# Nanobody design review: CopG family transcriptional regulator

Target, a CopG family transcriptional regulator (possibly a single domain of it): MNRKIGIVGIIVAERNKNAPLVNQILSEHAEIILARMGIPQKETDTGFISLFVEGNTDRIGSLTGKLGMIKGVTVKSLLISEKEKK

Starting nanobody, numbered sequentially along the chain: QVQLQESGGGLEQPGGSLRLSCATSGVDFRESQIGWYRQAPGKQRELVATFPTGDEKLYADFVEGRFTISRDNAKNTVYLQMNGLRPEDTAVYYCHALSRDPRTGLFIDYWGQGTQVTVSS

A model of the two together, with the target as the first chain:
């Protein structure tokens, strides 16, 4: 009922500083993460992470909220409601 | 000291409207995720609406466009406009803030005392 599926895009500035906490938050939300792709940009110490997510809307909100509170981390999502039947 | 004070609950008829308010103090309002959860008797607390990051809005599926979350940064207040109320919306509605403690770096959840919304059948 209260479920979403979609994509979460994450830009991690100051990657060496921020990556540990970013990775901890991702690990804590593993149950909603279907797939993860990361692309480092070493010249600017920046990381790009794309997630495919499916799960409880509350948990997706927690994930994006915690990530977005880290200075230097930008989060955007594209989510749709996942309905079992119509 | 963090305080989240809900108001605006009450008894309504199906199809009616209520506007909930959450006045906040002691949180970094602009840097916190603030929103609304609800809990009906015998059920788990569930998200209704929140601002997950920045100005983005996130709604539970059951809202179906009937509720609108908004905020007034000057008053450190978050609102939930509830239209098209149904008996299934009967619950205690809680204001919730997720903040990062700048001293420890820990994420902390804060909850209000709740306001009862009752929609007669």
């Amino acid at each position: 009922m209260n479920r979403k599926i979609g994509i979460v895009g994450i830009i991690v500035a100051e990657r060496n500083k921020n990556a540990p906490l970013v990775n901890q938050i991702l690990s804590e939300h593993a149950e909603i993460i279907l797939a993860r792709m990361g692309i480092p940009q070493k010249e600017t110490d920046t990381g790009f992470i794309s997630l495919f997510v499916e799960g409880n809307t509350d948990r997706i909100g927690s994930l994006t909220g915690k990530l977005g509170m880290i200075k230097g981390v930008t989060v955007k999502s594209l989510l749709i409601s996942e309905k079992e039947k119509k | 000291q963090v305080q989240l004070q809900e108001s605006g609950g009450g008894l309504e008829q199906p199809g009616g409207s209520l506007r909930l308010s959450c006045a906040t103090s002691g949180v970094d309002f602009r840097e916190s995720q603030i929103g609304w959860y609800r809990q009906a008797p015998g059920k788990q607390r569930e998200l209704v609406a929140t601002f997950p990051t920045g100005d983005e809005k996130l709604y539970a599926d059951f809202v179906e466009g009937r509720f609108t979350i908004s905020r007034d940064n000057a008053k450190n207040t978050v609102y939930l406009q509830m239209n098209g109320l149904r008996p299934e919306d009967t619950a205690v509605y809680y204001c919730h803030a997720l903040s990062r403690d700048p001293r420890t770096g820990l994420f902390i959840d804060y909850w209000g005392q709740g306001t009862q919304v009752t929609v007669s059948s």

All structures and binding effects described here are computed predictions, not measurements.

## 1. F107E

The starting nanobody is the first parent sequence, and F107E changes its CDR3. Phe107 rests against Leu21, Ile25, Lys66 and Met69, all in helices of the target.

The predicted effect is strongly negative, and the mutation is dropped. The model cannot place the variant on the target with confidence. The patch is largely nonpolar, so a carboxylate probably pays a cost for leaving water that even the nearby Lys66 cannot repay.

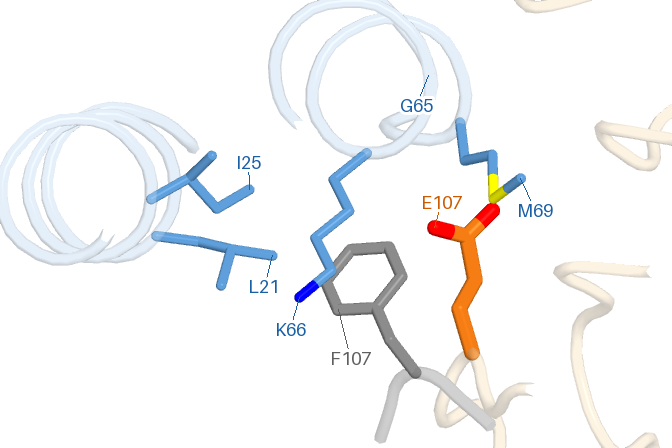
F107E laid onto the parent's pose near Leu21, Ile25, Lys66 and Met69, with the old side chain gray, the new one orange and target residues blue. Here and below, any dashes link polar atoms that lie close in one sampled model; only those that persist from model to model count as bonds in the text.

## 2. S99A

S99A removes the hydroxyl from CDR3 residue Ser99, which only grazes the target's Met69.

By the model, the variant is much less likely to bind, so Ser99 stays. No reliable binding mode emerges. So light a contact does not explain the loss, though the hydroxyl may help hold CDR3 in shape.

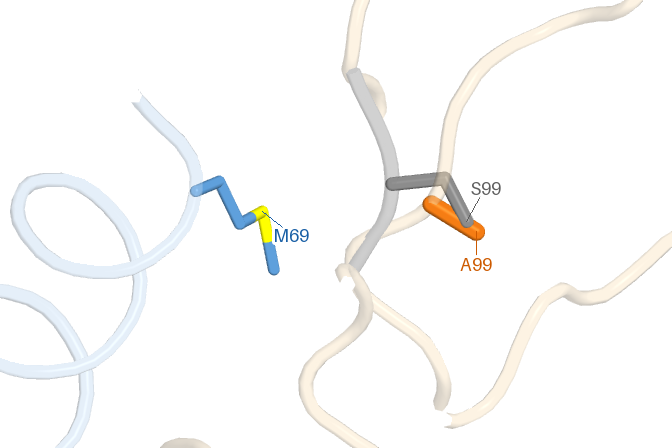
S99A laid onto the parent's pose, beside the target's Met69.

## 3. L98F

L98F puts an aromatic ring in place of Leu98, a CDR3 residue that lies against the target's Lys66 and Met69.

The modelled interface deteriorates sharply, and the parent sequence is unchanged. The variant's position on the target is uncertain. Both residues are hydrophobic, which points to size or shape: a rigid ring may not fit where leucine does.

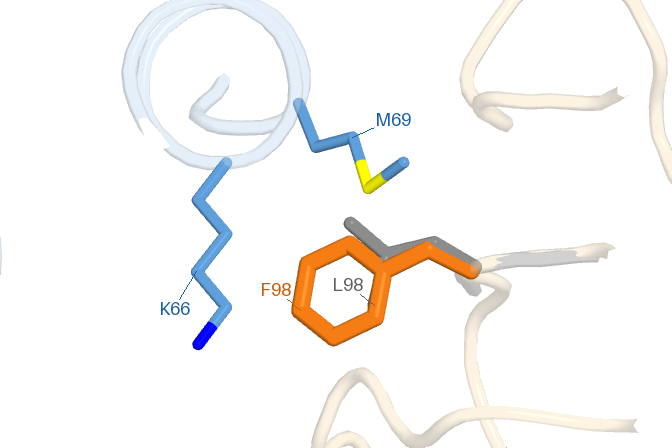
L98F laid onto the parent's pose, with the target's Lys66 and Met69.

## 4. S99T + R100Y + L106A

These mutations all fall in CDR3. Ser99 brushes the target's Met69, Arg100 packs against that same methionine, and Leu106 has no consistent contact with the target.

The modelled interface improves, and this variant becomes the parent sequence. Tyr100 covers the target's Leu21 as well as Met69, while Thr99 keeps the light touch on Met69 and Ala106 makes no lasting contact. An aromatic ring plausibly suits this nonpolar surface better than a charged arginine, but the trial cannot assign the gain to any one mutation.

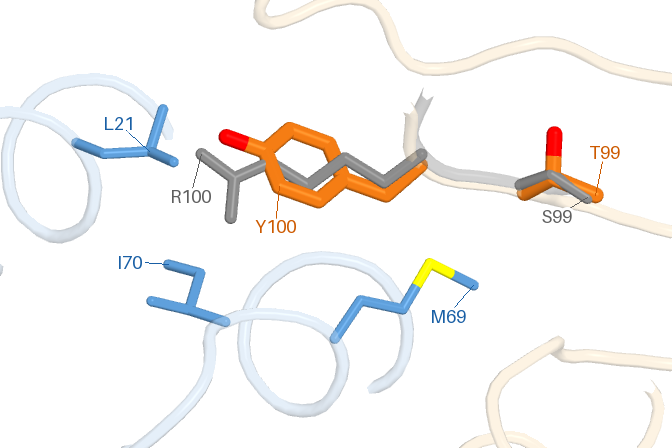
R100Y and S99T, with the target's Leu21, Met69 and Ile70.

## 5. T53A

T53A shortens Thr53 in CDR2, which sits against the target's helical Thr64 and the strand residue Val75.

This variant is less likely to bind, by the model, and is set aside. Ala53 only skims those residues. The binder's Pro52 gains a main-chain hydrogen bond with the target's Gly65, but its Glu56 loses one to Ser77. Alanine probably fills too little of the space between helix and strand, allowing the loop to shift.

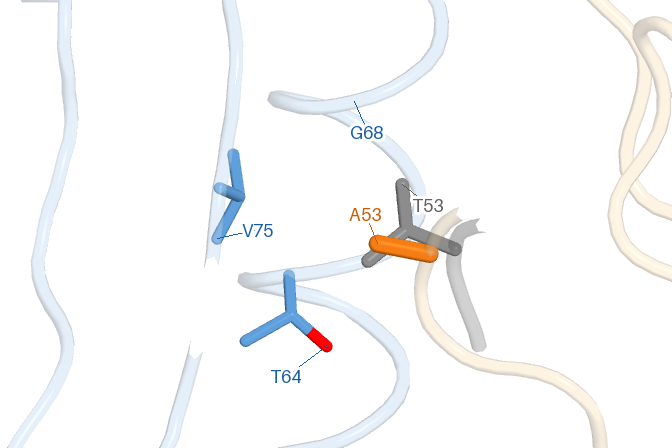
T53A among the target's Thr64, Gly68 and Val75.

## 6. L58I

L58I swaps CDR2 residue Leu58, which leans on the target's Thr57, for its isomer.

The predicted effect is large and negative, so leucine is retained. The model finds no dependable arrangement for the complex. Size and hydrophobicity are essentially unchanged, so the likely problem is that isoleucine branches next to the backbone, where it could crowd the target or neighboring binder residues.

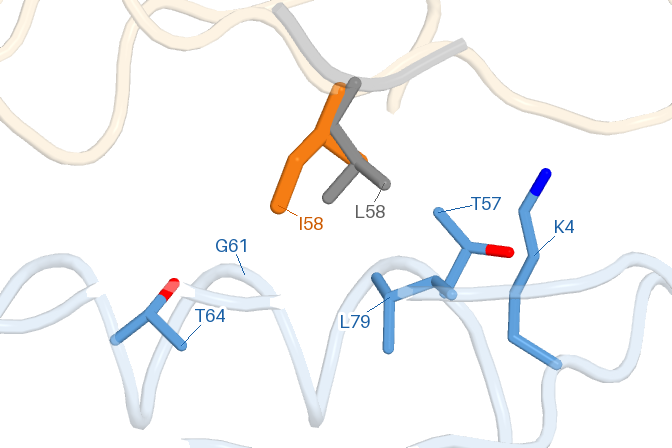
L58I with the target's Lys4, Thr57, Gly61, Thr64 and Leu79.

## 7. T99S

T99S restores the original serine in CDR3, replacing a threonine that makes only glancing contact with the target's Met69.

The modelled interface is essentially unchanged, and the parent sequence keeps Thr99. Ser99 touches Met69 just as lightly. Serine and threonine both serve where alanine did not, which suggests that the hydroxyl matters and the extra methyl does not. The gain in trial 4 therefore probably comes from R100Y, L106A or both.

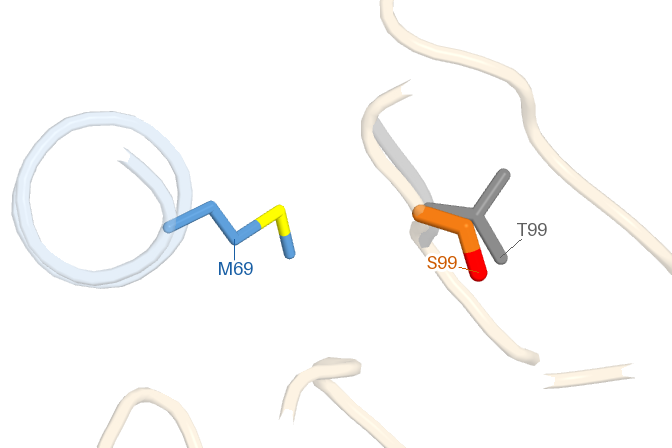
T99S next to the target's Met69.

## 8. D55G

D55G removes the side chain of Asp55, a CDR2 residue with no persistent contact with the target.

The predicted effect is positive, and Gly55 joins the parent sequence. Its backbone forms a hydrogen bond with the backbone of the target's Val75, and the surrounding loop resettles. The binder's Thr53 now bonds to the main chain of Gly65 and packs against Met69, while the backbone of Gly54 bonds to Thr64. In exchange, Thr53 leaves Val75, and the binder's Glu56 loses its packing on Lys76 and its bond to the Ser77 backbone.

Glycine can adopt backbone angles that are costly for other residues. That freedom, or simply the lack of a side chain, probably lets CDR2 approach the target's strand closely.

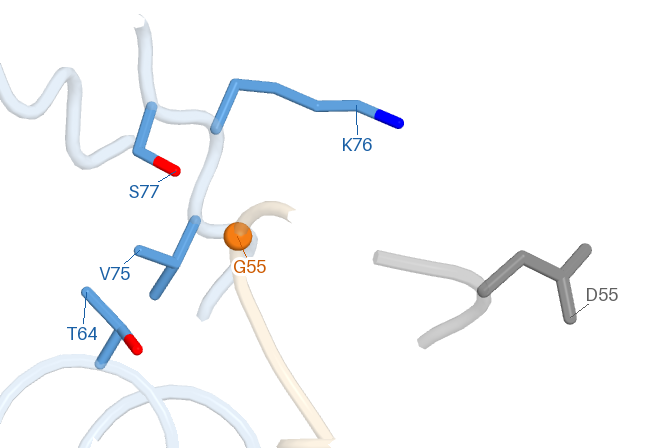
D55G near the target's Thr64, Val75, Lys76 and Ser77, with the earlier binder laid onto the variant's pose.

## 9. D28T

D28T removes a negative charge from CDR1, where Asp28 makes no sustained contact with the target.

By the model, the variant is about as likely to bind as the parent sequence, and it is not carried forward. Thr28 also stays clear of the target, so the position appears to lie outside the interface.

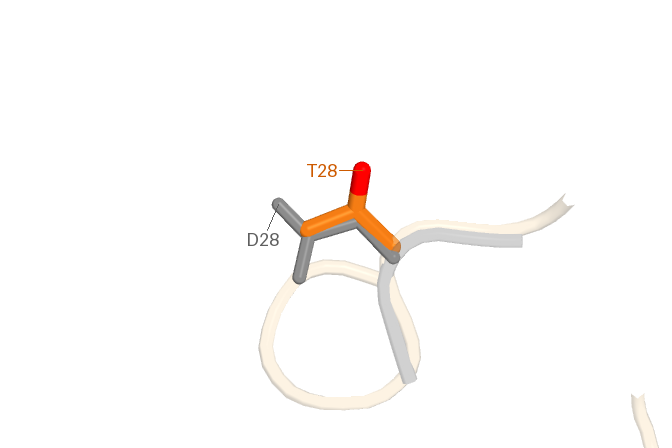
D28T, with no target residue near enough to be drawn.

## 10. F107I

F107I replaces the ring of CDR3 residue Phe107 with a smaller aliphatic side chain. In the current parent sequence, the ring contacts the target's Ile25, Lys66 and Met69.

The modelled interface deteriorates severely, and Phe107 remains. As with glutamate, the model settles on no trustworthy pose. Being nonpolar seems insufficient here, and the reach and flat face of the ring are probably needed to span the patch.

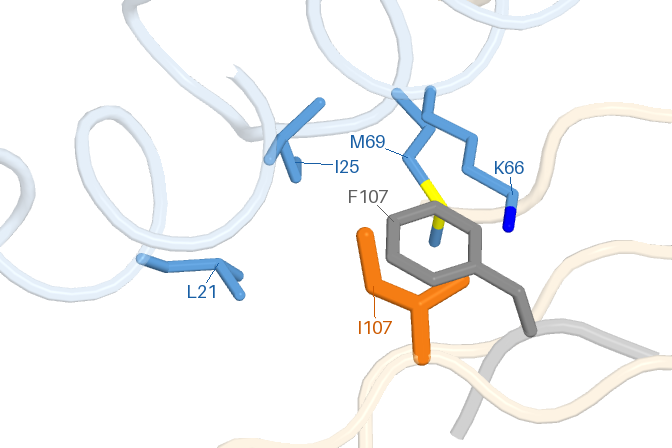
F107I with the target's Leu21, Ile25, Lys66 and Met69.

## 11. G55L

G55L adds a hydrophobic side chain to Gly55 in CDR2, whose backbone is hydrogen-bonded to that of the target's Val75.

The variant is far less likely to bind, by the model, and is discarded. Leu55 loses the Val75 bond and merely brushes the target's Lys76. The binder's Thr53 also gives up its contacts with Gly65 and Met69, and Gly54 its bond to Thr64. These are the contacts that arrived with D55G. Since both aspartate and leucine do worse than glycine, a side chain here seems to obstruct the close fit of the loop, whatever its polarity.

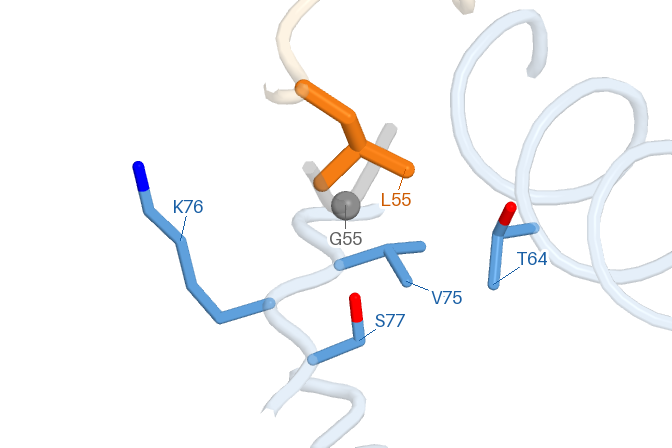
G55L beside the target's Thr64, Val75, Lys76 and Ser77.

## 12. I108P

I108P places proline directly after Phe107 in CDR3. The outgoing Ile108 has no stable contact with the target.

By the model, this variant is more likely to bind, and it becomes the parent sequence. Pro108 makes no steady contact either, so direct interactions do not explain the gain. Proline restricts the backbone and may hold CDR3 in a shape that presents Phe107 well.

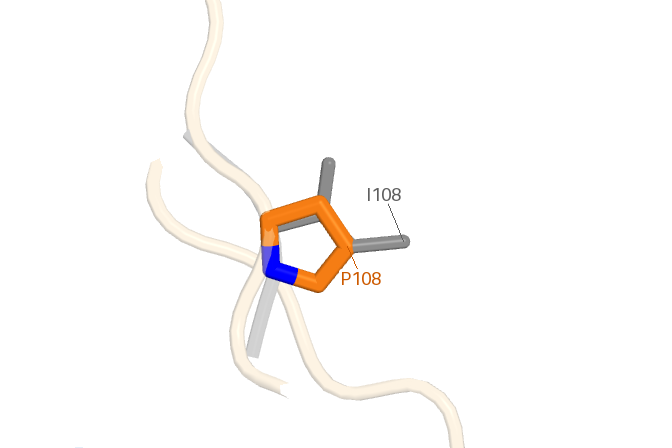
I108P, with no target residue within drawing range.

## 13. P52R

P52R introduces a long, charged side chain in CDR2, where Pro52 lightly touches the target's Gly61, Thr64 and Gly65.

The predicted effect is heavily negative, and proline stays. Arg52 forms hydrogen bonds to the target's Thr64 and Ser77. However, the binder's Thr53 loses its bonds to the backbones of Gly65 and Met69, and Gly54 loses its bond to Thr64. Added bulk or the loss of proline's rigidity probably displaces the loop, costing more than the new bonds return.

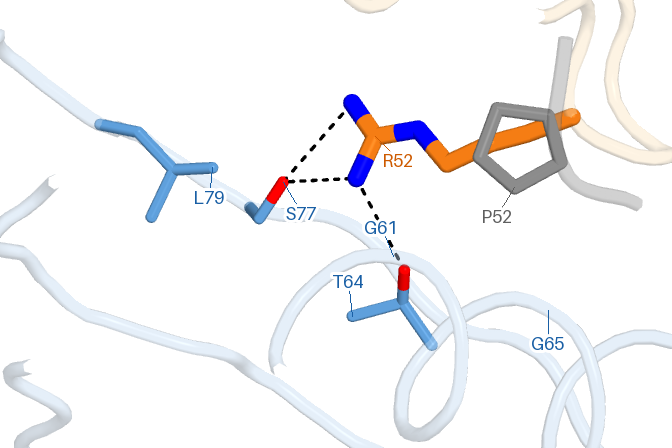
P52R with the target's Gly61, Thr64, Gly65, Ser77 and Leu79.

## 14. P52V + T99S + Y100R

This trial combines a CDR2 mutation with two reversions in CDR3. Pro52 grazes the target's Gly61, Thr64 and Gly65, Thr99 grazes Met69, and Tyr100 lies on Leu21 and Met69.

The modelled interface deteriorates greatly, and none of the mutations is kept. Val52 and Ser99 retain the light contacts of their predecessors, but Arg100 covers only Met69. In CDR2, Glu56 gains a hydrogen bond to the target's Ser77, while Thr53, Gly54 and Gly55 lose theirs to Met69, Thr64 and Val75, respectively.

T99S alone was neutral, so suspicion falls on P52V and Y100R, which this trial cannot separate. The disturbed CDR2 echoes P52R and is consistent with proline setting the shape of the loop.

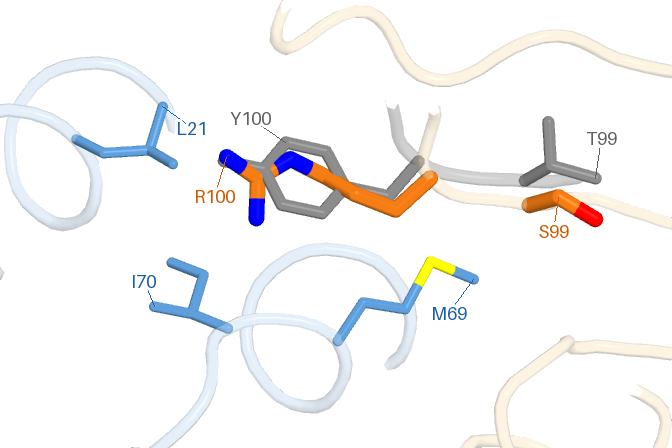
Y100R and T99S, with the target's Leu21, Met69 and Ile70.

## 15. E56N

E56N shortens and neutralizes Glu56 in CDR2. In the current parent sequence, its backbone bonds to the target's Ser77, while its side chain bonds to the backbone of Leu79 and packs against that residue.

The predicted effect is negative, so Glu56 is retained. Asn56 bonds to the Ser77 backbone but no longer engages Leu79. It probably lacks the length to reach that far along the strand, although the lost charge may also matter.

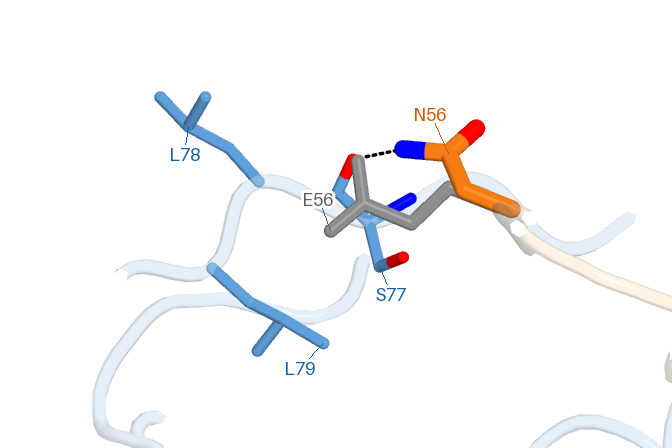
E56N alongside the target's Ser77, Leu78 and Leu79.

## 16. G55L + Y59W + F107L

These mutations span CDR2 and CDR3. The binder's Gly55 and Tyr59 use their backbones to bond to the target's Val75 and Lys4, respectively, and Phe107 rests on Leu21, Ile25, Lys66 and Met69.

By the model, the variant is much less likely to bind, and the parent sequence stands. No confident placement is found. G55L was already very damaging alone and could account for the result. F107L removes a ring that seems important, but neither its effect nor that of Y59W is isolated.

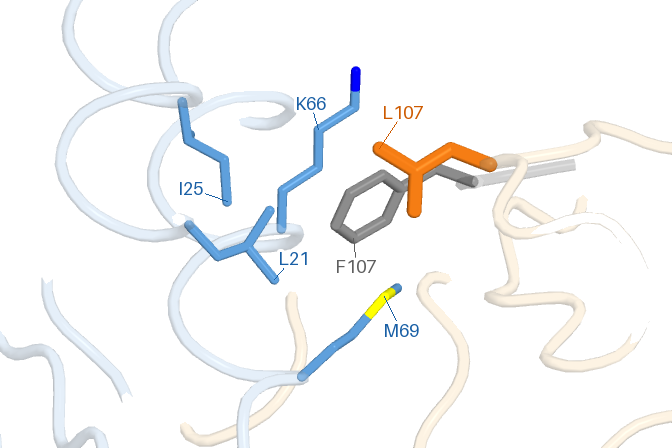
F107L laid onto the parent's pose, with the target's Leu21, Ile25, Lys66 and Met69.

## The resulting design

The best design comes from trial 12 and carries D55G + S99T + R100Y + L106A + I108P. Its modelled interface is confident, and it is predicted to be far more likely to bind than the starting nanobody.

Final sequence: QVQLQESGGGLEQPGGSLRLSCATSGVDFRESQIGWYRQAPGKQRELVATFPTGGEKLYADFVEGRFTISRDNAKNTVYLQMNGLRPEDTAVYYCHALTYDPRTGAFPDYWGQGTQVTVSS

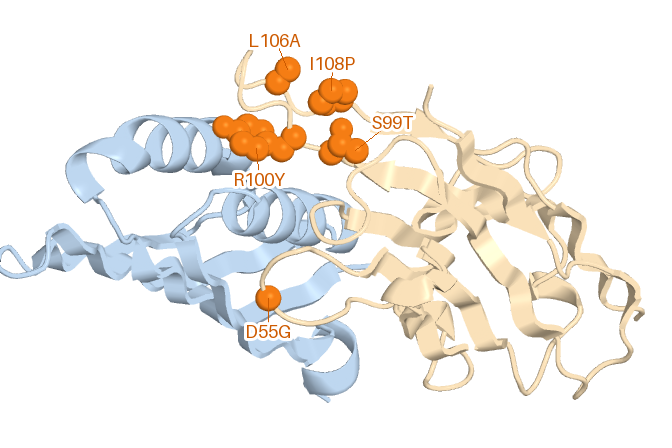
The whole final complex, with the target pale blue, the binder pale orange and side chains that differ from the start shown as orange spheres.

## What the predictions favor for this target

On the helical patch formed by the target's Leu21, Ile25, Lys66 and Met69, the predictions favor closely fitted nonpolar side chains from CDR3. The binder does best with the ring of Phe107 and with leucine rather than phenylalanine at 98. Tyr100 extends the coverage, although its benefit is not isolated from that of L106A. Behind these contacts, the model prefers serine or threonine at 99 and proline at 108, probably for loop shape.

Between the target's Thr64–Met69 helical stretch and its Val75–Leu79 strand, the predictions favor a compact CDR2 that makes hydrogen bonds involving the backbone. That means proline at 52, threonine at 53, glycine at 55 and the reach of glutamate at 56, with Leu58 resting on the target's Thr57.

Other contacts appear in both the starting and final models but are never tested by mutation. The binder's Gln33 bonds to the Gly61 backbone, Tyr37 bonds to Asp58, and Leu47 packs against Thr57 and Asp58. Its Asp61 forms a salt bridge with the target's Lys4 and hydrogen bonds with Asn2, Arg3 and Ser81.

The predictions argue against a negative charge or a smaller aliphatic residue at binder position 107, extra bulk at 52, 55 or 98, and branching next to the backbone at 58. They also disfavor shortening 53 or 56 and removing the hydroxyl at 99. Above all, they favor keeping the close fit of both loops over adding a contact that disturbs it.